Mutating a minibinder against an IrrE N-terminal-like domain-containing protein

The target, from Angustibacter sp. Root456 (possibly one domain of the full protein): MPAATIVRFPALGRAPGAVEVRVSWASDRRRRTAWSPWAELARRPDILLHRCRLDEGRGWWCPDERVILLDDRLDRRAARCVLAHELGHVVLGHTGLPDVTGADRLSARAEVAADQWAARRLVPRPELRRALALYPDDEAAAAAELDVTAEMLRVRLTDVVRRQGRLPRSS

The starting minibinder, 77 residues long: MTEEEEARALLARIEAAIETLAEELLAAGRPGSLPAEVEGVNITVTNPQGRPPGDEPARFDVTLVMPEEIYERLRAL

Co-folded model of the target and the binder:
Amino acid sequence: MPAATIVRFPALGRAPGAVEVRVSWASDRRRRTAWSPWAELARRPDILLHRCRLDEGRGWWCPDERVILLDDRLDRRAARCVLAHELGHVVLGHTGLPDVTGADRLSARAEVAADQWAARRLVPRPELRRALALYPDDEAAAAAELDVTAEMLRVRLTDVVRRQGRLPRSS
Amino acid sequence: MTEEEEARALLARIEAAIETLAEELLAAGRPGSLPAEVEGVNITVTNPQGRPPGDEPARFDVTLVMPEEIYERLRAL
Repeated sequence: MPAATIVRFPALGRAPGAVEVRVSWASDRRRRTAWSPWAELARRPDILLHRCRLDEGRGWWCPDERVILLDDRLDRRAARCVLAHELGHVVLGHTGLPDVTGADRLSARAEVAADQWAARRLVPRPELRRALALYPDDEAAAAAELDVTAEMLRVRLTDVVRRQGRLPRSS
Repeated sequence: MTEEEEARALLARIEAAIETLAEELLAAGRPGSLPAEVEGVNITVTNPQGRPPGDEPARFDVTLVMPEEIYERLRAL
């Protein structure tokens, strides 16, 4: 087909000099359609992300500044999990509590809630079951299959056990 | 943050937006296109077939439109 079609319809609303790039994108359905903390962050343009060397912790949610800090030593998988945890604080509305020392430090309950929120989003129950079926005796391999840290997988597993033990089975 | 780190962060946000739109298109289950904009980059993701993926990865056509300055920063990565 002639290139005249492209010239005739430049990207609507685009300034002259804009560059158009076309890409064929292949997505692994099981991984690419799962919830992503990067996509969640992208829907909140008022929240800034900074990667920097942290003296304490691996991530911080700073509600007054609306900034998430991530330690710059985190590898990709760890950063994914820590970001999900901090987004848990954002979604759950955790703010600087009056009794939190060191500004932006959150209570132990808020930390557990943020972890549980992140684990449920990163590791849906059907994906958890599938990963455990693939790697029943290898927690690291199961975590890698789910694209989470072993620590986050353990959070999810603990969460599943608590909820099952607390809910009576219907008859 | 260095200029390279800023460009990698932008690329990551673009990739995340593409995957989000792909997820929405797969849920719709029919041919279609969805737009997004990330920091001056206009993104269009198209599902040309509309079929749910079977055992094969889903494939999408992606069009990015951006100022030349942004393109050169991303291309240099």

The site on this IrrE N-terminal-like domain-containing protein took in a strand from A18 to W25, the loop after it, and nearby helices carrying W38, A39, R76 and R80. Nothing was measured in a lab: structures and outcomes alike were computed predictions. Each step was compared with the best design so far, called the reference. At first that was the starting binder, which could not be placed reliably on the target.

1. When R to Q at position 13 and N to S at position 42 were introduced into the reference, predicted binding was essentially unchanged. These removed a positive charge from the binder's first helix and shortened a polar side chain in its second strand. The binder still had no dependable placement, and neither mutation was kept.

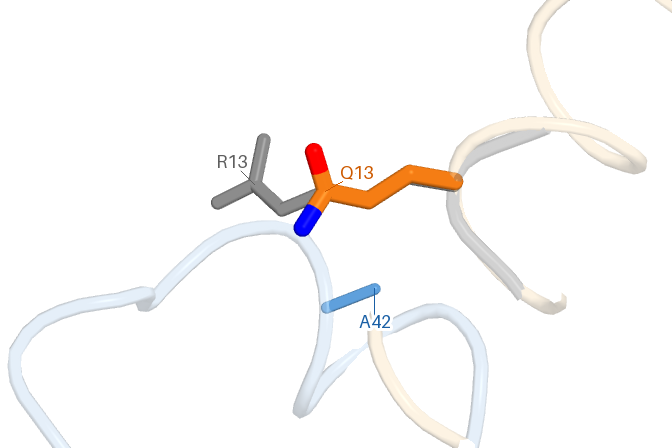
R to Q at position 13 is overlaid near target A42, with the old side chain gray, the new one orange and target residues blue. Dashes in these pictures mark polar contacts in a single prediction; some don't hold up in repeat predictions, and the text doesn't count them.

2. For the variant with A to E at position 16 and A to P at position 58, predicted affinity was similar to the reference's. The first helix gained an acid, and a loop gained a proline, which restricts backbone motion. No clear binding mode emerged, so the starting sequence stayed.

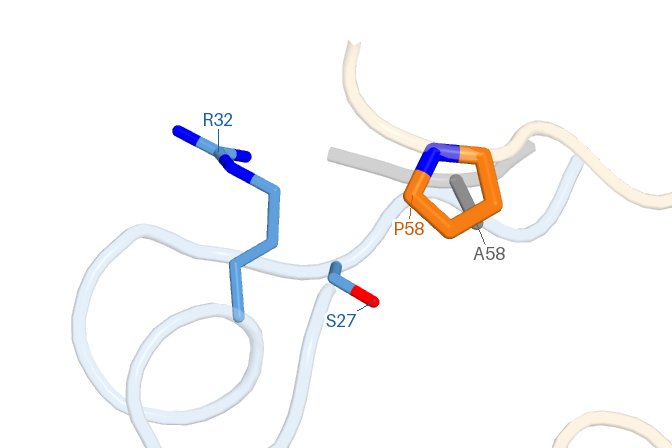
A to P at position 58 is shown in overlay with target S27 and R32.

3. With E to D at position 19 and N to T at position 42, the modelled association seemed to hold at its previous level. Both were mild changes, giving a shorter acid in the first helix and a branched polar residue in the second strand. The docking remained uncertain, and both were set aside.

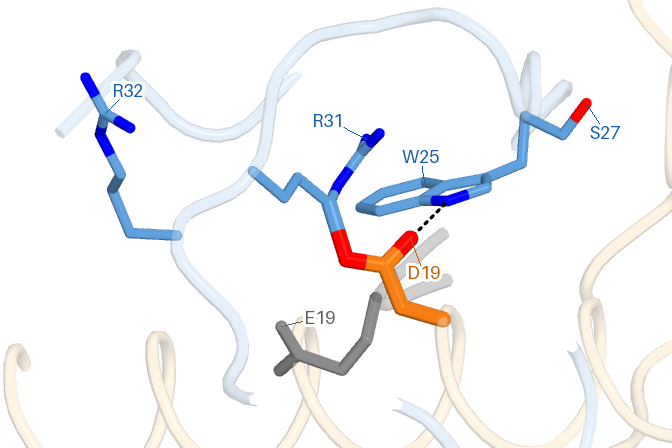
E to D at position 19 is shown with target W25, S27, R31 and R32.

4. Bearing L to F at position 64 and M to Q at position 66, the binder was predicted to bind less strongly. Two hydrophobic residues of the third strand had changed, one to a bulky aromatic and the other to a polar amide. There were no trustworthy contacts to explain the decline, and the pair was dropped.

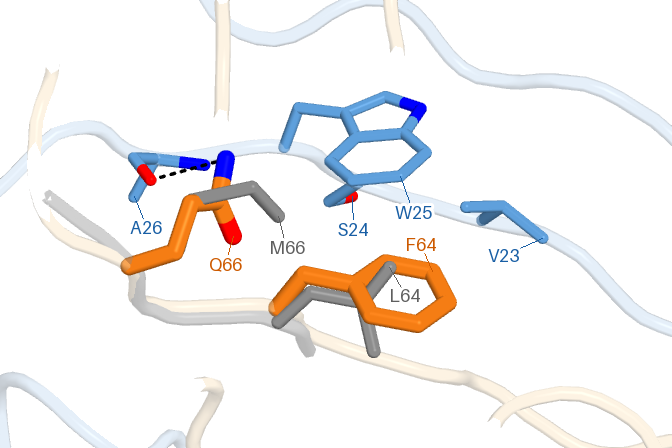
L to F at position 64 and M to Q at position 66 are shown in overlay with target V23, S24, W25 and A26.

5. The form with E to K at position 15 and E to M at position 19 was expected to grip the target less tightly. The first helix lost two acids and gained a base, which might suit an arginine-rich site poorly. That remained a guess, since neither design docked convincingly. The reference stood.

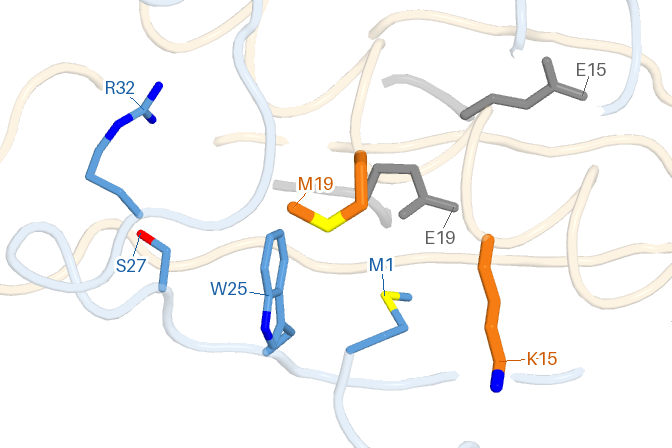
E to K at position 15 and E to M at position 19 are shown with target M1, W25, S27 and R32.

6. When D to F at position 61 and Y to V at position 71 were introduced, predicted binding weakened. The third strand traded an acid for an aromatic ring, while the second helix lost a ring. With the binder's placement unresolved, I could not trace the loss to either mutation, and neither was carried forward.

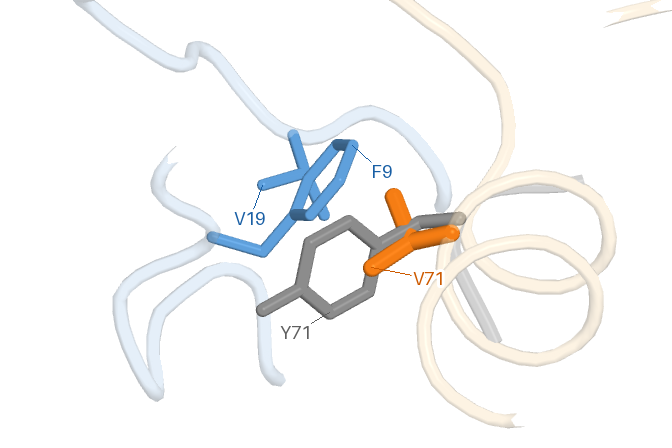
Y to V at position 71 is shown in overlay with target F9 and V19.

7. The variant with R to Q at position 13 and E to T at position 15 had about the same computed affinity as the reference. Neutralizing two opposite charges on the first helix left the net charge as it was and the binding mode still undefined. The starting design remained the reference.

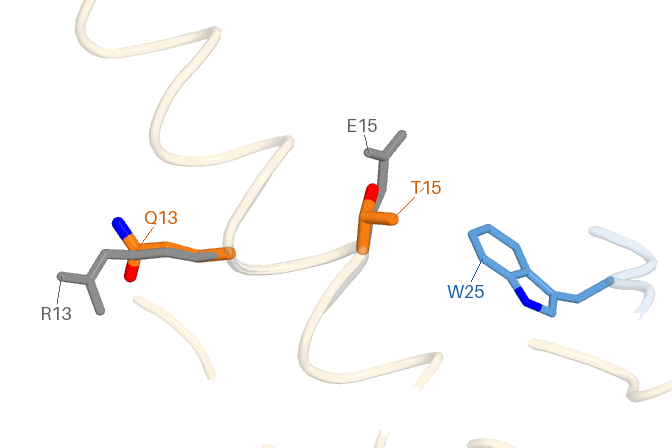
R to Q at position 13 and E to T at position 15 are shown in overlay with target W25.

8. With T to D at position 20, the modelled association seemed to improve greatly, and the binder now took up a well-defined position. The new aspartate in the first helix lay against target R76 and formed salt bridges with target R76 and R80. A neutral threonine cannot pair charges this way, so the carboxylate probably anchored the helix, outweighing any repulsion from nearby target D147. As a lone mutation, D20 could be given the credit, and this design became the reference.

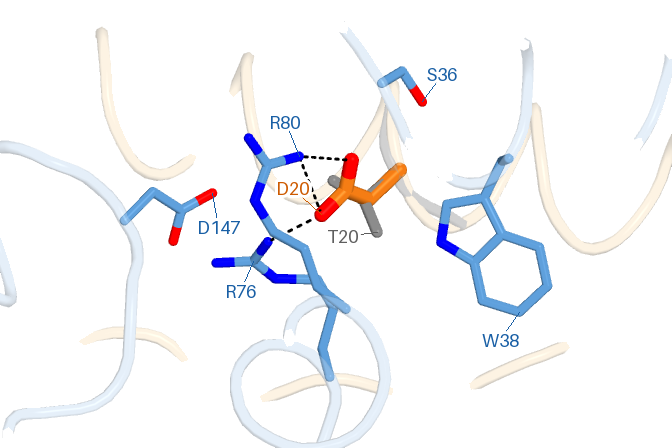
T to D at position 20 is shown in overlay with target S36, W38, R76, R80 and D147.

9. Bearing S to E at position 33 and V to A at position 62, the binder was predicted to bind less strongly. Position 33, in the first strand, made no lasting target contact as either residue. In the third strand, V62 had rested against target V23 and W25; alanine kept the backbone hydrogen bond to V23 and the contact with W25, but no longer packed against V23. Binder E15 also lost its contact with target W25, and binder E19 its hydrogen bonds to target W25 and S27. New contacts, including a hydrogen bond from binder D61 to target S24, apparently did not compensate. Both mutations were discarded.

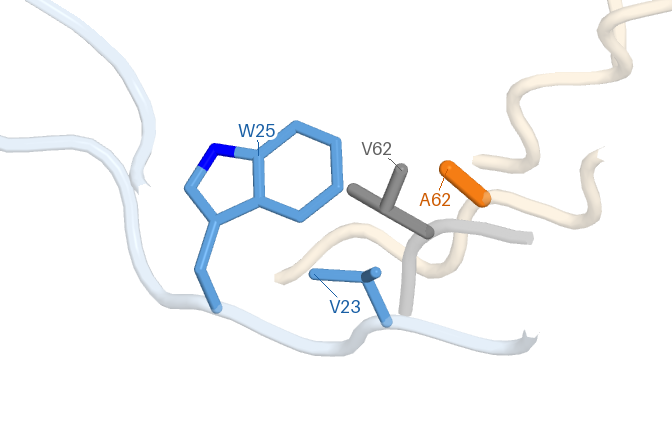
V to A at position 62 is shown with target V23 and W25.

10. The form with only V to A at position 62 was also expected to grip less tightly, so this mutation was enough to cause a decline without the change at position 33. Again the backbone bond survived while the packing against target V23 disappeared, and binder E15 and E19 lost the same contacts. Valine's two extra methyl groups probably filled space against the target strand and helped seat the first helix beside it. V62 was retained.

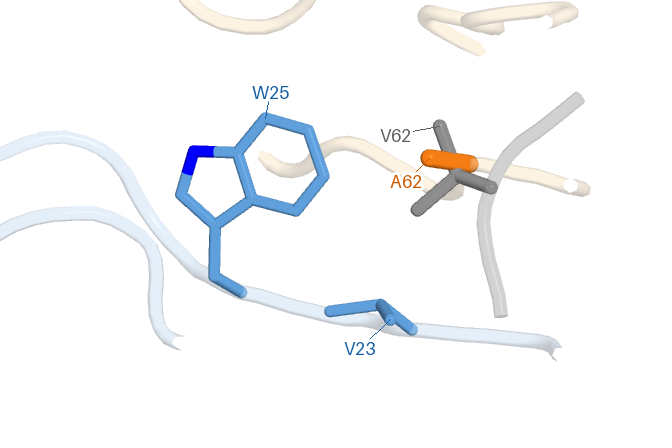
The single mutation V to A at position 62 is shown beside target V23 and W25.

11. When E to Y at position 19 and E to Y at position 24 were introduced, predicted binding weakened sharply. In the reference's first helix, E19 hydrogen-bonded to target W25 and S27, while E24 lay against target W38 and formed a salt bridge with target R51. Tyrosine is bulkier and uncharged, so it may have upset both fit and charge pairing. The variant no longer docked reliably and was rejected, with each mutation's share of the loss unknown.

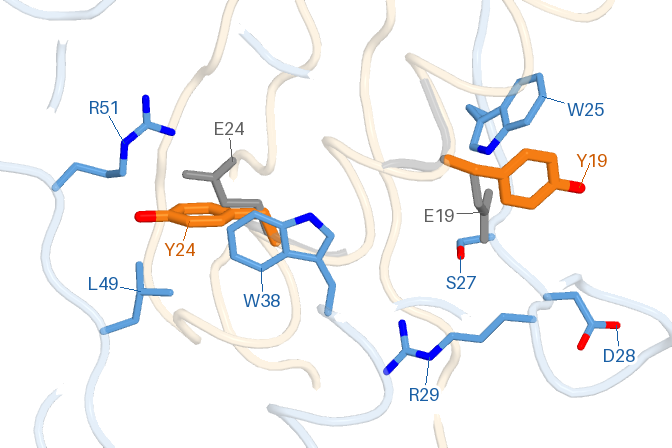
E to Y at positions 19 and 24 is shown in overlay with target residues including W25, S27, W38 and R51.

12. For the variant with V to M at position 62, computed affinity was far lower. Valine had fitted against target V23 and W25, whereas with methionine the binder had no settled placement. Since both a smaller and a longer side chain had done worse, the likely explanation was a snug space suited to compact, branched valine, which also favors strand geometry. The reference was unchanged.

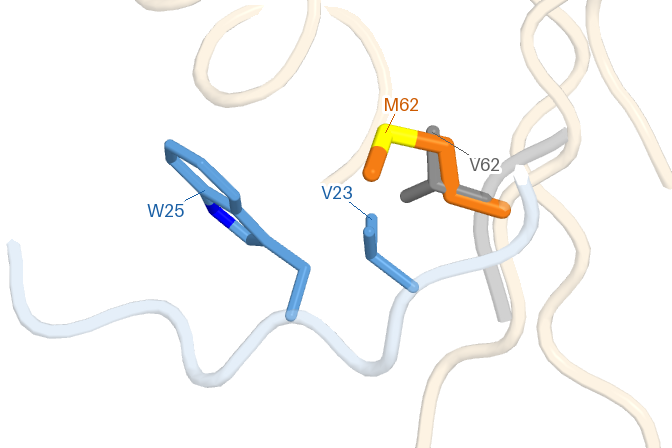
V to M at position 62 is shown in overlay with target V23 and W25.

13. With E to R at position 19, the modelled association seemed to deteriorate badly, and the defined binding mode was lost. Glutamate had hydrogen-bonded to target W25 and S27. Arginine's side chain donates hydrogen bonds rather than accepting them, and it would bring positive charge toward an arginine-rich target loop. Either could have contributed, and E19 stayed.

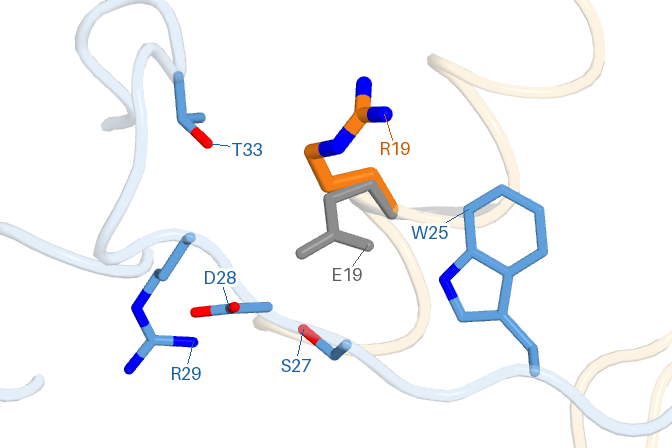
E to R at position 19 is shown in overlay with target W25, S27, D28, R29 and T33.

14. Bearing E to L at position 23 and F to M at position 60, the binder was predicted to bind more strongly. In the first helix, E23 had touched target W38, with a salt bridge to target R29 and a hydrogen bond to target S36. Leucine gave up those polar links and nestled against target W25, W38 and A39, suggesting that this patch suited a hydrophobic residue. In the third strand, M60 kept phenylalanine's backbone bond and packing with target W25, but not its contact with target S27. Binder A22, P57 and A58 gained contacts with target W25, D28 and S27 respectively, while binder E15 let go of W25 and E19 of S27. Both mutations entered the reference, their separate effects untested.

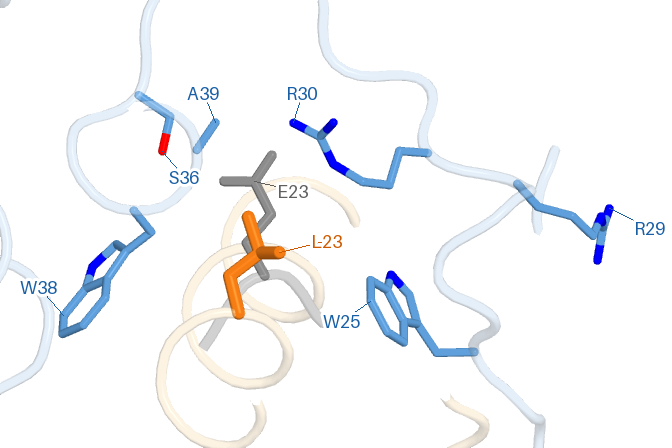
E to L at position 23 is shown with target W25, R29, R30, S36, W38 and A39.

15. The form with A to R at position 22 and T to K at position 63 was expected to grip more tightly. On the first helix, alanine had touched target W25; the longer arginine lay along target A26 and S27 and hydrogen-bonded to the A26 backbone. On the third strand, lysine kept threonine's contact with target E20 and added one with the target's own R22, despite their like charges. Binder E15 and V62 picked up packing with target W25, and binder R59 a hydrogen bond to target S24. These gains apparently outweighed losing the salt bridge from binder D20 to target R76 and the recent contacts of binder P57 and A58. The pair was carried forward, though neither could be credited alone.

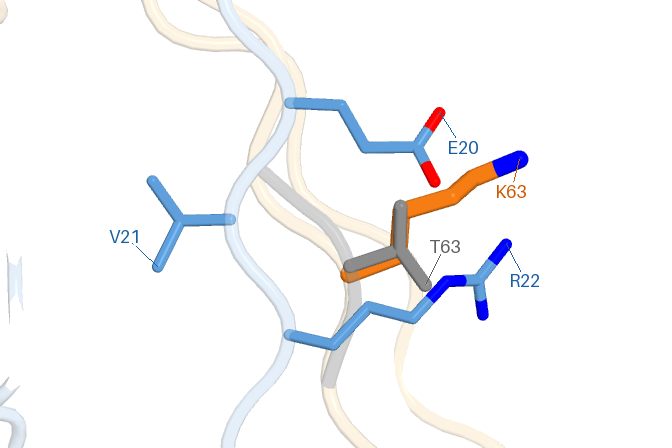
T to K at position 63 is shown with target E20, V21 and R22.

16. When R to K at position 22 and R to Y at position 75 were introduced, predicted binding was greatly weakened. Lysine preserved the charge but lost the hydrogen bond to the target's A26 backbone and only grazed target W25 and S27. Binder R59 also lost its bond to target S24. In the second helix, Y75 reached target F9, where arginine had made no persistent target contact. The contacts suggested that position 22 benefited from arginine's reach and hydrogen bonding, although harm from Y75 could not be excluded. Neither mutation was kept.

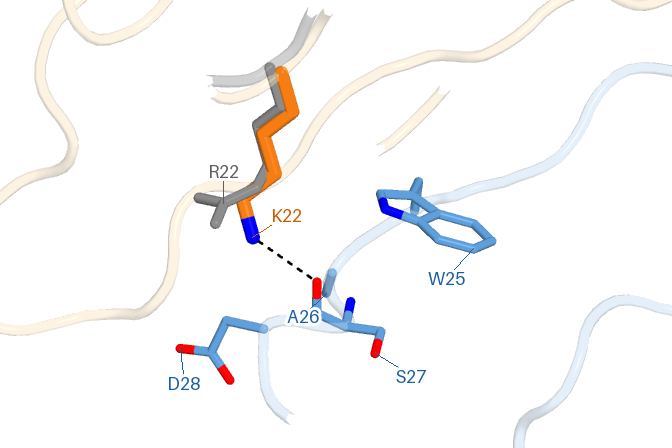
R to K at position 22 is shown with target W25, A26, S27 and D28.

The best design came from step 15, carried D20, R22, L23, M60 and K63, and was predicted to bind far better than the start: MTEEEEARALLARIEAAIEDLRLELLAAGRPGSLPAEVEGVNITVTNPQGRPPGDEPARMDVKLVMPEEIYERLRAL

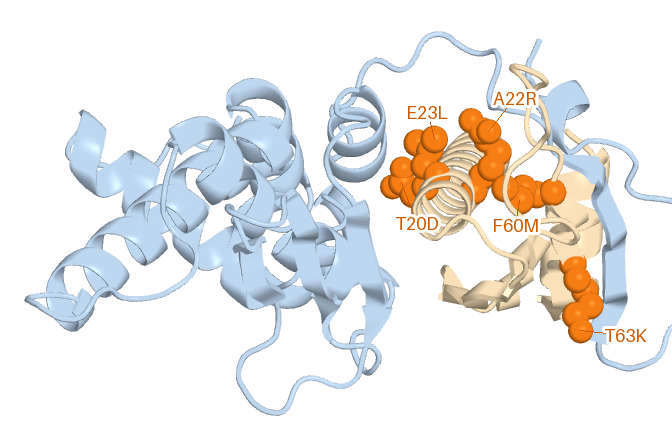
The whole final complex is shown with the target pale blue, the binder pale orange and the side chains that differ from the start as orange spheres.

For this target, the predictions favored a binder strand paired with the target's strand and a helix packed alongside. Binder M60, V62, L64, M66 and E68 made backbone hydrogen bonds to target W25, V23, V21, V19 and G17 respectively. Side-chain size mattered too, with valine preferred at position 62. Binder E15, I18, M60 and V62 gathered around target W25, and binder Y71 covered target V19 and V21.

On the binder's first helix, the clearest preferences were an aspartate at position 20, paired with target R80, and a glutamate at 19, hydrogen-bonded to target W25 and the D28 backbone. Binder E15 and E24 added salt bridges to target R30 and R51. With support only from paired mutations, the predictions also favored leucine at 23 against target W38 and A39, arginine at 22 reaching the target's A26 backbone, methionine at 60 and lysine at 63. They argued against shrinking or lengthening the side chain at 62, reversing the charge at 19, putting tyrosines at both 19 and 24, and combining lysine at 22 with tyrosine at 75.